Q: Which surface does this 63-residue minibinder cover on its target, a hemerythrin-like domain-containing protein from Pseudomonadota?

Target: MLKACHERIAAQCATLAKLSAHLPSHGADEQARQAARNIMRYFDVAGPHHHADEEEDLFPLLMVEGQRLRSPVVEVIASLLDEHRSLEASWAQLRAVLADIAQGQVRPIERAWTDSFADAYRRHIAVEEDQVLVFAQACLDRQQLARLSAAMVARRAVASH

Starting binder: SKEKVEEFREILKGSELEKEFLEVLARYEEAEKKGSPPAEFPFILLQDLADFYKFMNPAKFPQ

Here is the predicted structure of the unmutated complex.
């Protein structure tokens, strides 16, 4: 389900860390350019699909159940929505540098910056997995979960050209 | 590993990413042959391409 999306985000953050370590010695060589393309490809396309899966399908369903059960998950979901906006803004800043690297321009990416970006995503994902997905597994039935899975597949099929 | 790389190749065969994959693969194989620098980074780049294609085509690759 959504854990596969989280694993992909973590993998892209690992590629970003490798890129950051690679740049001082190698500049924007072909490996650096490919890494930048891979990272941008994921966060430009697959990342927005992941946020949409949550914002359009999962979270609305959990808000209904959370309000009915008077669960604190309602406030957690509200906080996660705000965090999606912040993560998107942080990505836009990083993307500008990655685009230049992909075109062969030598741009540094400080370790502190990539660590801050990765840490923000890690903390965000931890809240989703430890609190929101746990609640979903406790309160959603098989039919509701099947509908969520079908919606995620359909979203990706519509996005293809 | 060579087994994983062949798996990635089969995933991307005929896809819109195949050409890009083969370019990265050529660099990976050159790095493996020379033994320096480490092939870890090129391998991760190959994996990224295959993983992205699988992620965007869930009907072909159910998980």
């Amino acid at each position: 389900m959504l854990k596969a999306c989280h694993e992909r985000i973590a993998a892209q953050c690992a590629t970003l860390a490798k890129l950051s370590a690679h740049l001082p010695s190698h500049g924007a060589d072909e490996q650096a350019r490919q890494a930048a393309r891979n990272i941008m490809r994921y966060f430009d396309v697959a990342g927005p699909h992941h946020h949409a899966d949550e914002e359009e399908d999962l979270f609305p369903l959990l808000m209904v159940e959370g309000q009915r059960l008077r669960s604190p998950v309602v406030e957690v979901i509200a906080s996660l929505l705000d965090e999606h906006r912040s993560l998107e803004a942080s990505w836009a800043q990083l993307r500008a540098v990655l685009a230049d690297i992909a075109q062969g321009q030598v741009r540094p990416i400080e370790r502190a910056w990539t660590d801050s970006f990765a840490d923000a995503y890690r903390r965000h994902i931890a809240v989703e997995e430890d609190q929101v997905l746990v609640f979903a597994q406790a309160c959603l039935d098989r039919q509701q979960l099947a509908r969520l899975s079908a919606a995620m597949v359909a979203r990706r099929a519509v996005a293809s050209h | 590993s060579k087994e994983k790389v062949e798996e990635f190749r089969e995933i991307l065969k005929g896809s819109e990413l195949e050409k890009e994959f083969l370019e990265v693969l050529a660099r990976y194989e050159e790095a493996e042959k020379k033994g320096s620098p480490p092939a870890e980074f090129p391998f991760i780049l190959l994996q990224d391409l295959a993983d992205f294609y699988k992620f965007m085509n869930p009907a072909k690759f159910p998980q």

A: A mostly helical face, running from the target's K18, H22 and Q31 past R41 and Y42 to R8 and R156. The binder's third helix lies along it, with the second alongside. All structures and outcomes here come from computation, not measurement.

Q: Binder L45, in helix 3, rests against target Q31, Q34 and A35, and its backbone hydrogen-bonds to N38. What happens to binding with L45->Q?

A: It is predicted to deteriorate sharply, leaving no reliable binding position. Glutamine is similar in size but polar, so this spot probably needs a hydrophobic side chain.

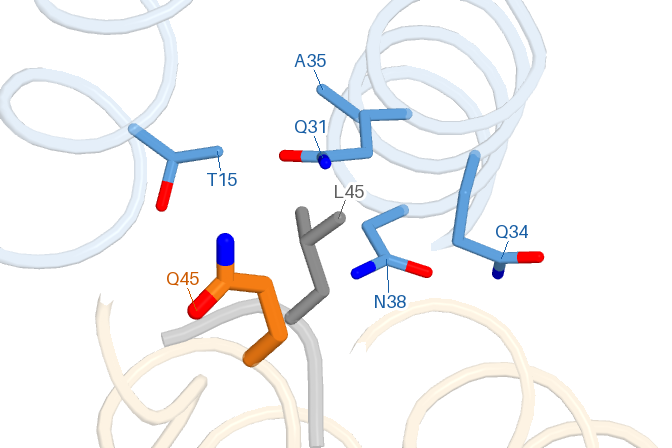
L45->Q near target Q31, Q34, A35 and N38, with the old side chain gray, the new one orange and target residues blue. Only one of the repeated predictions is pictured each time, with dashes for its possible hydrogen bonds; some don't hold up in repeat predictions, and the text doesn't count them.

Q: Binder F52, further along that helix, lies against target R41, Y42, V45 and A46. Does binding survive L45->Y/F52->L intact?

A: No, it is expected to weaken greatly, and the binder cannot be placed with confidence. One swap adds bulk and the other removes a ring, but this candidate cannot separate their effects.

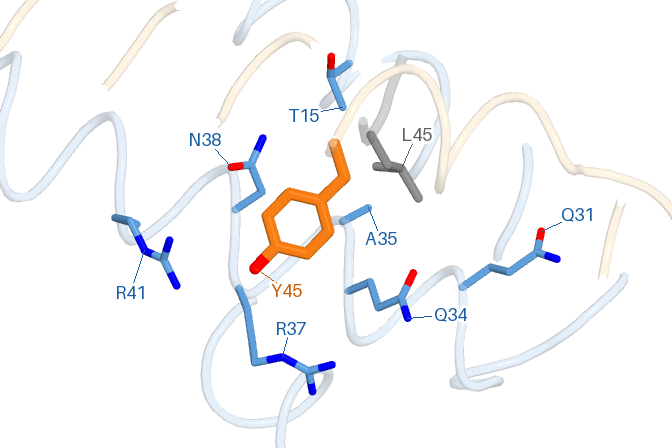
L45->Y with target Q31, Q34, A35 and N38.

Q: Will the target be bound less tightly after L45->W, at the leucine facing its Q31, Q34 and A35?

A: Yes, far less tightly in the prediction, with no dependable arrangement. Tryptophan is hydrophobic, but probably too large for the space.

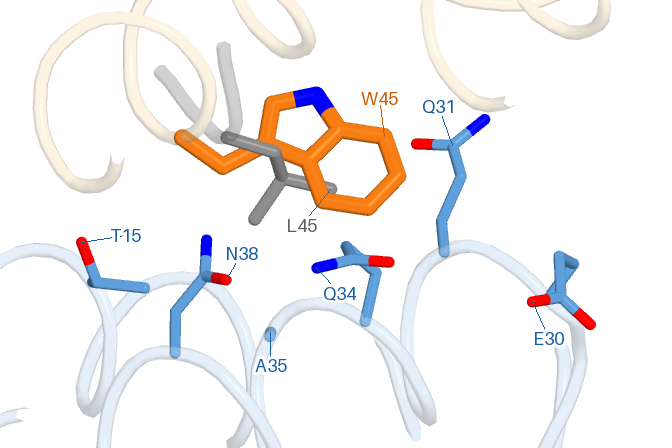
L45->W beside target Q31, Q34, A35 and N38.

Q: Binder D51, in helix 3, forms a salt bridge with target R8. Does D51->N compromise binding relative to the current lead, still the starting design?

A: Yes, predicted binding drops and the placement becomes uncertain. Asparagine keeps the shape without the charge, suggesting that attraction to R8 matters.

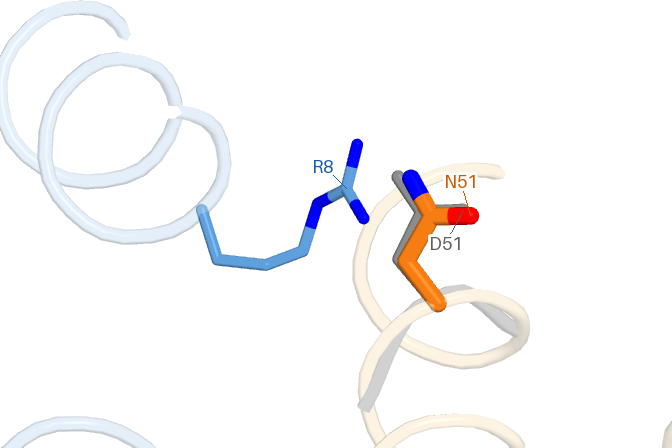
D51->N and target R8.

Q: What happens with L45->Y alone, again against target Q31, Q34 and A35?

A: Binding probably deteriorates severely, with no trustworthy fit. Tyrosine thus suffices for a loss like the earlier pair's, leaving the effect of F52->L unknown. All the replacements suggest a snug site suited to a compact, nonpolar side chain.

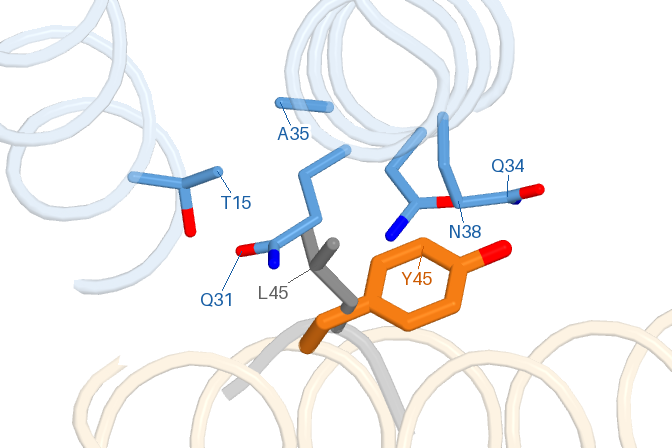
L45->Y among target T15, Q31, Q34, A35 and N38.

Q: Binder E40, in helix 3, pairs with target K18, while P58, in the loop after it, touches target V153 and R156. Does binding survive E40->Q/P58->V?

A: No, the computed loss is large, and no clear binding position emerges. The lost charge, a loosened loop or both could be responsible.

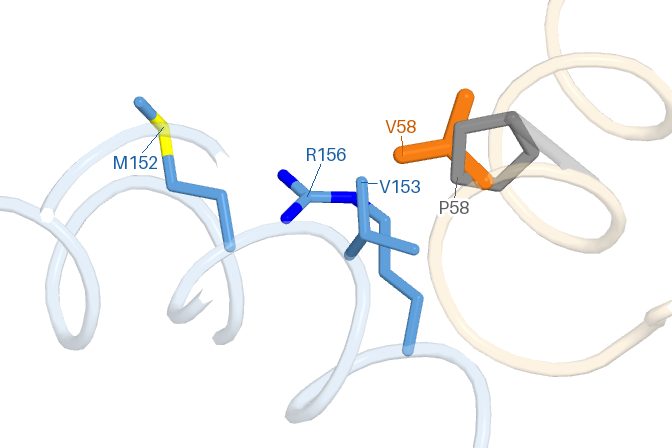
P58->V near target M152, V153 and R156.

Q: Binder R27, in helix 2, touches target E30. Binder D48, in helix 3, hydrogen-bonds to target Q12 and T15 and contacts N38. Is the target held less tightly after R27->L/D48->E?

A: Yes, less tightly in the model, and the docking is uncertain. Leucine gives up a positive charge near E30, and glutamate may overreach the hydrogen-bond partners. Neither can be singled out.

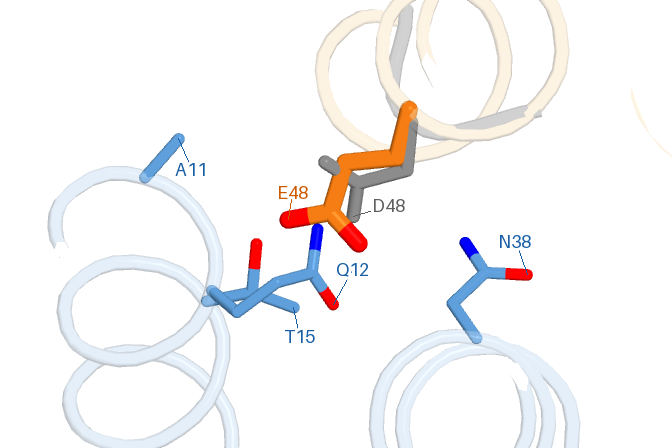
D48->E with target A11, Q12, T15 and N38.

Q: Binder P42, early in helix 3, sits against target Q31. Does P42->T compromise binding?

A: No, it roughly matches the current lead in the prediction and is not kept. Threonine has no lasting target contact, but the binder shifts: its E20 hydrogen-bonds to target S149 and its L49 meets target V153, perhaps compensating.

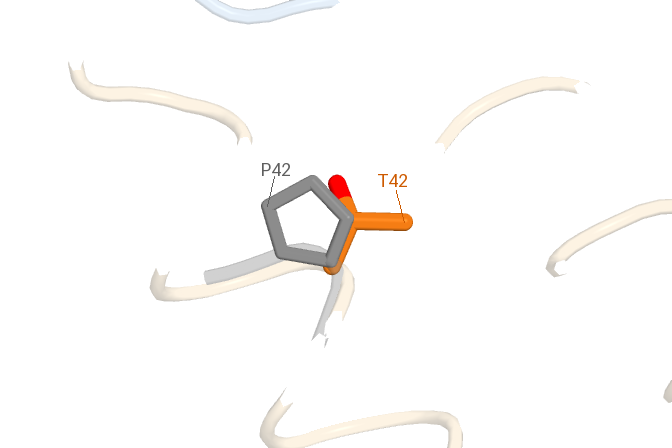
P42->T, with no target residue close enough to draw.

Q: What does D48->F do, at the aspartate hydrogen-bonded to target Q12 and T15?

A: Binding probably deteriorates drastically, and no convincing complex forms. A bulky ring cannot supply those hydrogen bonds and likely crowds this polar site.

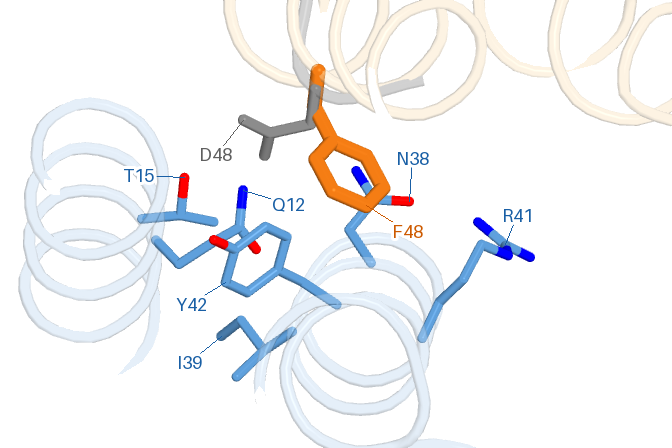
D48->F amid target Q12, T15, N38 and Y42.

Q: Binder K19, in helix 2, has no steady contact with the target. Does binding survive K19->E intact?

A: Yes, and it is predicted to improve, making this candidate the current lead. The binder shifts, yet the glutamate has no steady partner either, so contacts do not explain the gain. Long-range attraction to the target's arginines is one possibility.

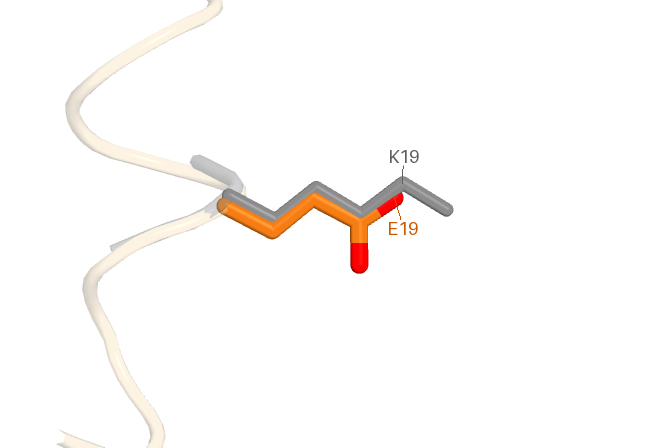
K19->E, with no target residue near enough to show.

Q: Binder F55, late in helix 3, lies against target C5, A46 and R156. Will the target be bound less tightly after F55->E?

A: No, much more tightly by prediction, and this becomes the current lead. Glutamate touches target C5, Y42 and A46, forms salt bridges with R8 and R156, and has a backbone hydrogen bond to R156. An acid between these arginines likely explains the gain. Binder I44 and D48 also settle against target T15, and D48 hydrogen-bonds to N38, though binder R27 loses a salt bridge with target E30.

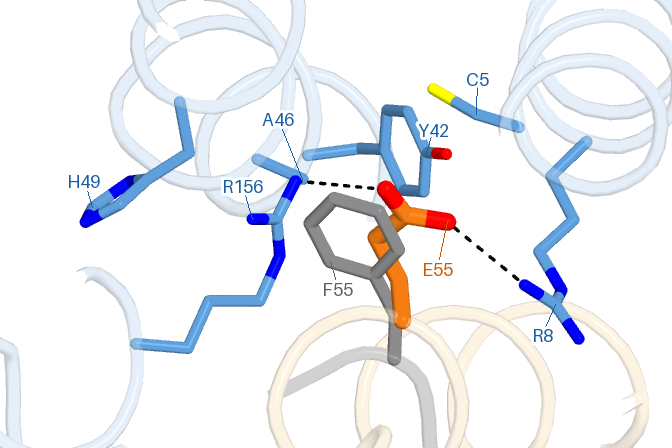
F55->E with target C5, R8, Y42, A46 and R156.

Q: Does P42->A, at the proline touching target Q31, compromise binding relative to this lead?

A: No, computed binding is about equal, and the lead stands. Alanine only grazes Q31, while binder E55 gains packing against target R8. As with threonine, proline's contact seems dispensable.

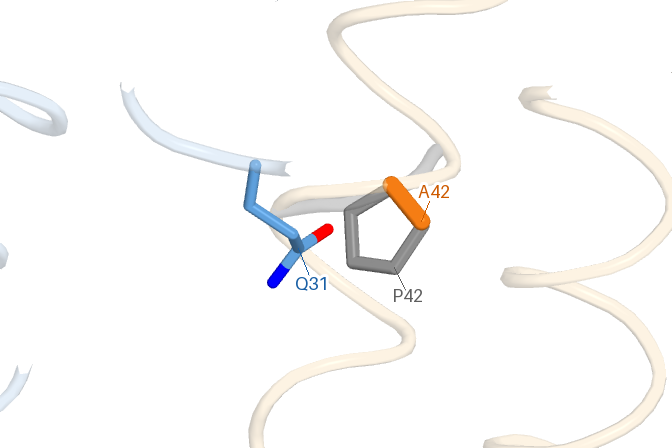
P42->A beside target Q31.

Q: Binder P38, at the start of helix 3, has no regular target contact, and P42 still meets Q31. What happens with P38->D/P42->I?

A: Binding probably improves, and both swaps enter the current lead. Isoleucine rests on target Q31, and binder R27 regains its salt bridge with target E30. The aspartate lies near target D29, a potential repulsion, although acids often stabilize the start of a helix. Neither swap can take the credit alone.

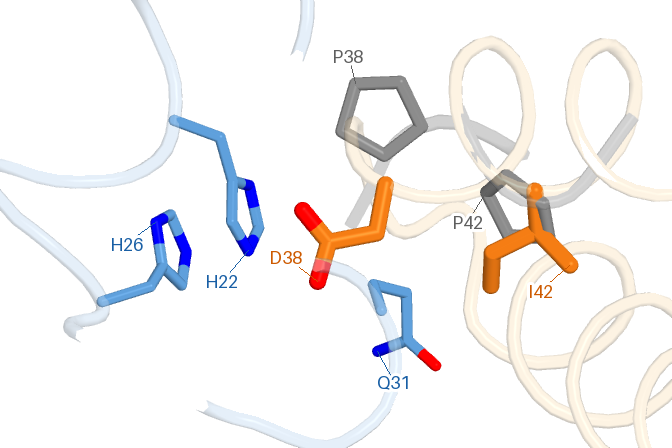
P38->D/P42->I near target H22, H26 and Q31.

Q: Binder E20, in helix 2, hydrogen-bonds to target Q34 and forms salt bridges with R37 and R41. Does binding come through E20->Y intact?

A: No, it is predicted to weaken markedly. Tyrosine merely brushes target Q34, R37, N38 and R41, and binder D48 loses its hydrogen bond to N38. A neutral ring apparently cannot replace an acid facing these arginines.

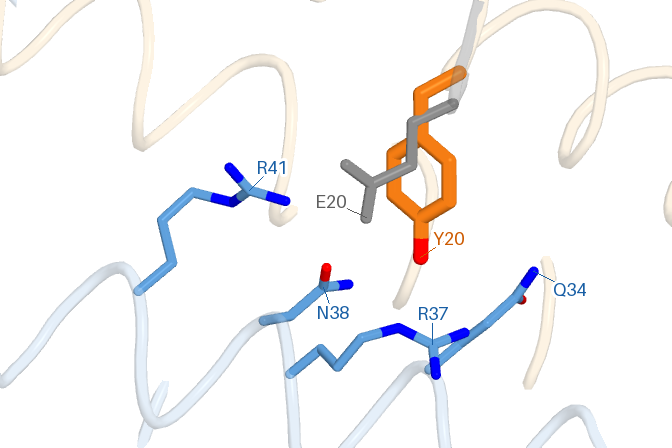
E20->Y with target Q34, R37, N38 and R41.

Q: Binder D48 now hydrogen-bonds to target Q12, T15 and N38. Is the target bound less tightly after D48->N?

A: No, about equally tightly in the model, so aspartate stays. Asparagine keeps the bonds to T15 and N38 but only packs against Q12, and binder Q63 loses touch with target M1. Together with the phenylalanine result, this suggests that small size and hydrogen bonding matter more here than charge.

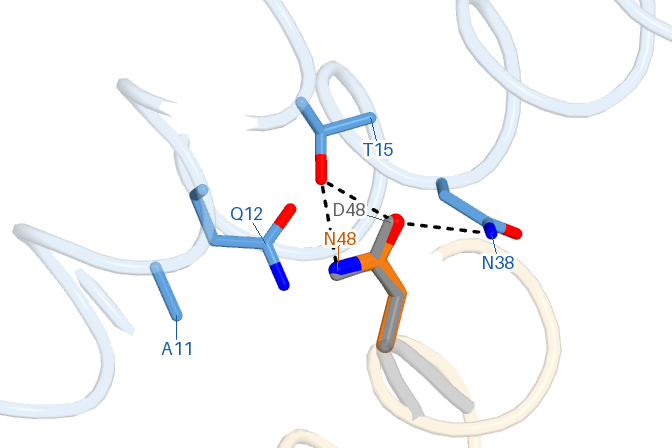
D48->N among target A11, Q12, T15 and N38.

Q: Binder M56, at the end of helix 3, contacts target V45, A46, H49 and R156. Does M56->W compromise binding?

A: Yes, predicted binding falls. Tryptophan keeps V45, A46 and H49 but trades R156 for A159. Binder D48 loses its packing against target T15, and E55 against C5, although binder K54 escapes a like-charge approach to target R8. The rigid ring probably displaces the helix where flexible methionine fits.

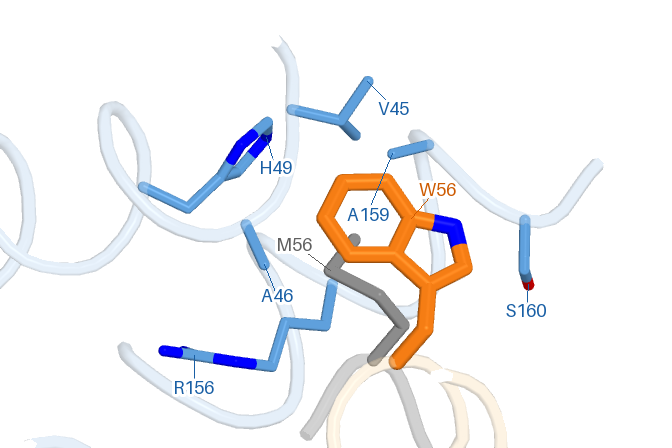
M56->W with target V45, A46, H49, R156 and A159.

Q: Binder I44, in helix 3, leans on target T15 and K18. What happens with I44->L?

A: Binding probably stays level, and the lead is unchanged. Leucine keeps K18 but loses T15, while binder E40 packs against target K18 and binder D48 against target Q12. Either aliphatic shape seems acceptable.

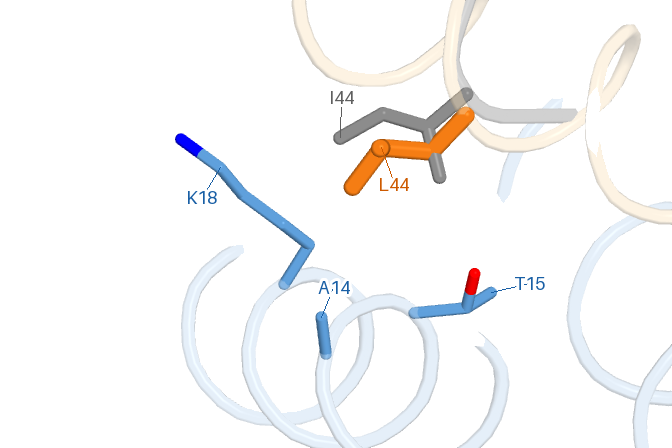
I44->L beside target A14, T15 and K18.

Q: Binder E55 bridges target R8 and R156 and touches C5 and Y42. Does binding survive E55->Y intact?

A: No, it is expected to weaken. Tyrosine contacts target C5, A46 and R156 and hydrogen-bonds to R156, but the salt bridges vanish. Binder D51 pairs with R8 instead, and binder K54 no longer sits near that like charge, while binder D48 and M56 lose packing against target T15 and R156, respectively. Both aromatics tried here trail glutamate, pointing to charge as the advantage.

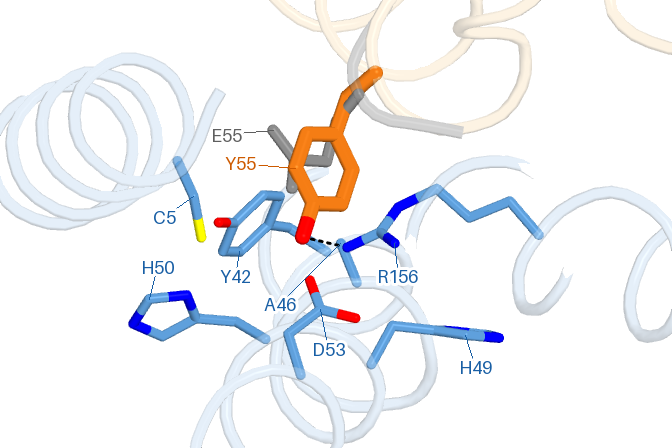
E55->Y with target C5, Y42, A46 and R156.

Q: Which design comes out best overall?

A: The one carrying K19->E/P38->D/P42->I/F55->E. It is predicted to bind far better than the start, with a confidently modelled interface.

Its sequence: SKEKVEEFREILKGSELEEEFLEVLARYEEAEKKGSPDAEFIFILLQDLADFYKEMNPAKFPQ

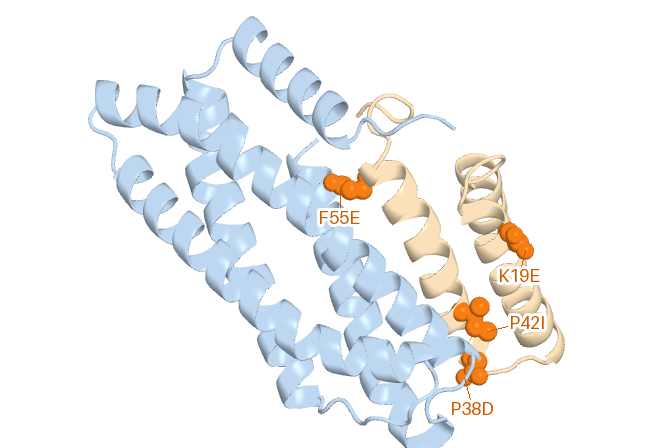
The final complex, with the target pale blue, the binder pale orange and the changed side chains as orange spheres.

Q: What does this target want from a binder?

A: The predictions favor acids facing its arginines: binder E20 at R37 and R41, and E55 between R8 and R156. Binder D51 near R8 also matters in the starting design.

Along helix 3, they favor leucine at 45 against target Q31, Q34 and A35, a short hydrogen-bonding aspartate or asparagine at 48, and methionine over tryptophan at 56. Binder F41 and F52 supply broad packing, though neither is changed alone. Position 44 accepts isoleucine or leucine, and 42 tolerates varied side chains. Glutamate at 19 and the D38/I42 pair are favored for less certain reasons.

The things to avoid are glutamine at 45, bulky rings at 45, 48 or 56, and neutral replacements for the acids that pair with the target's arginines.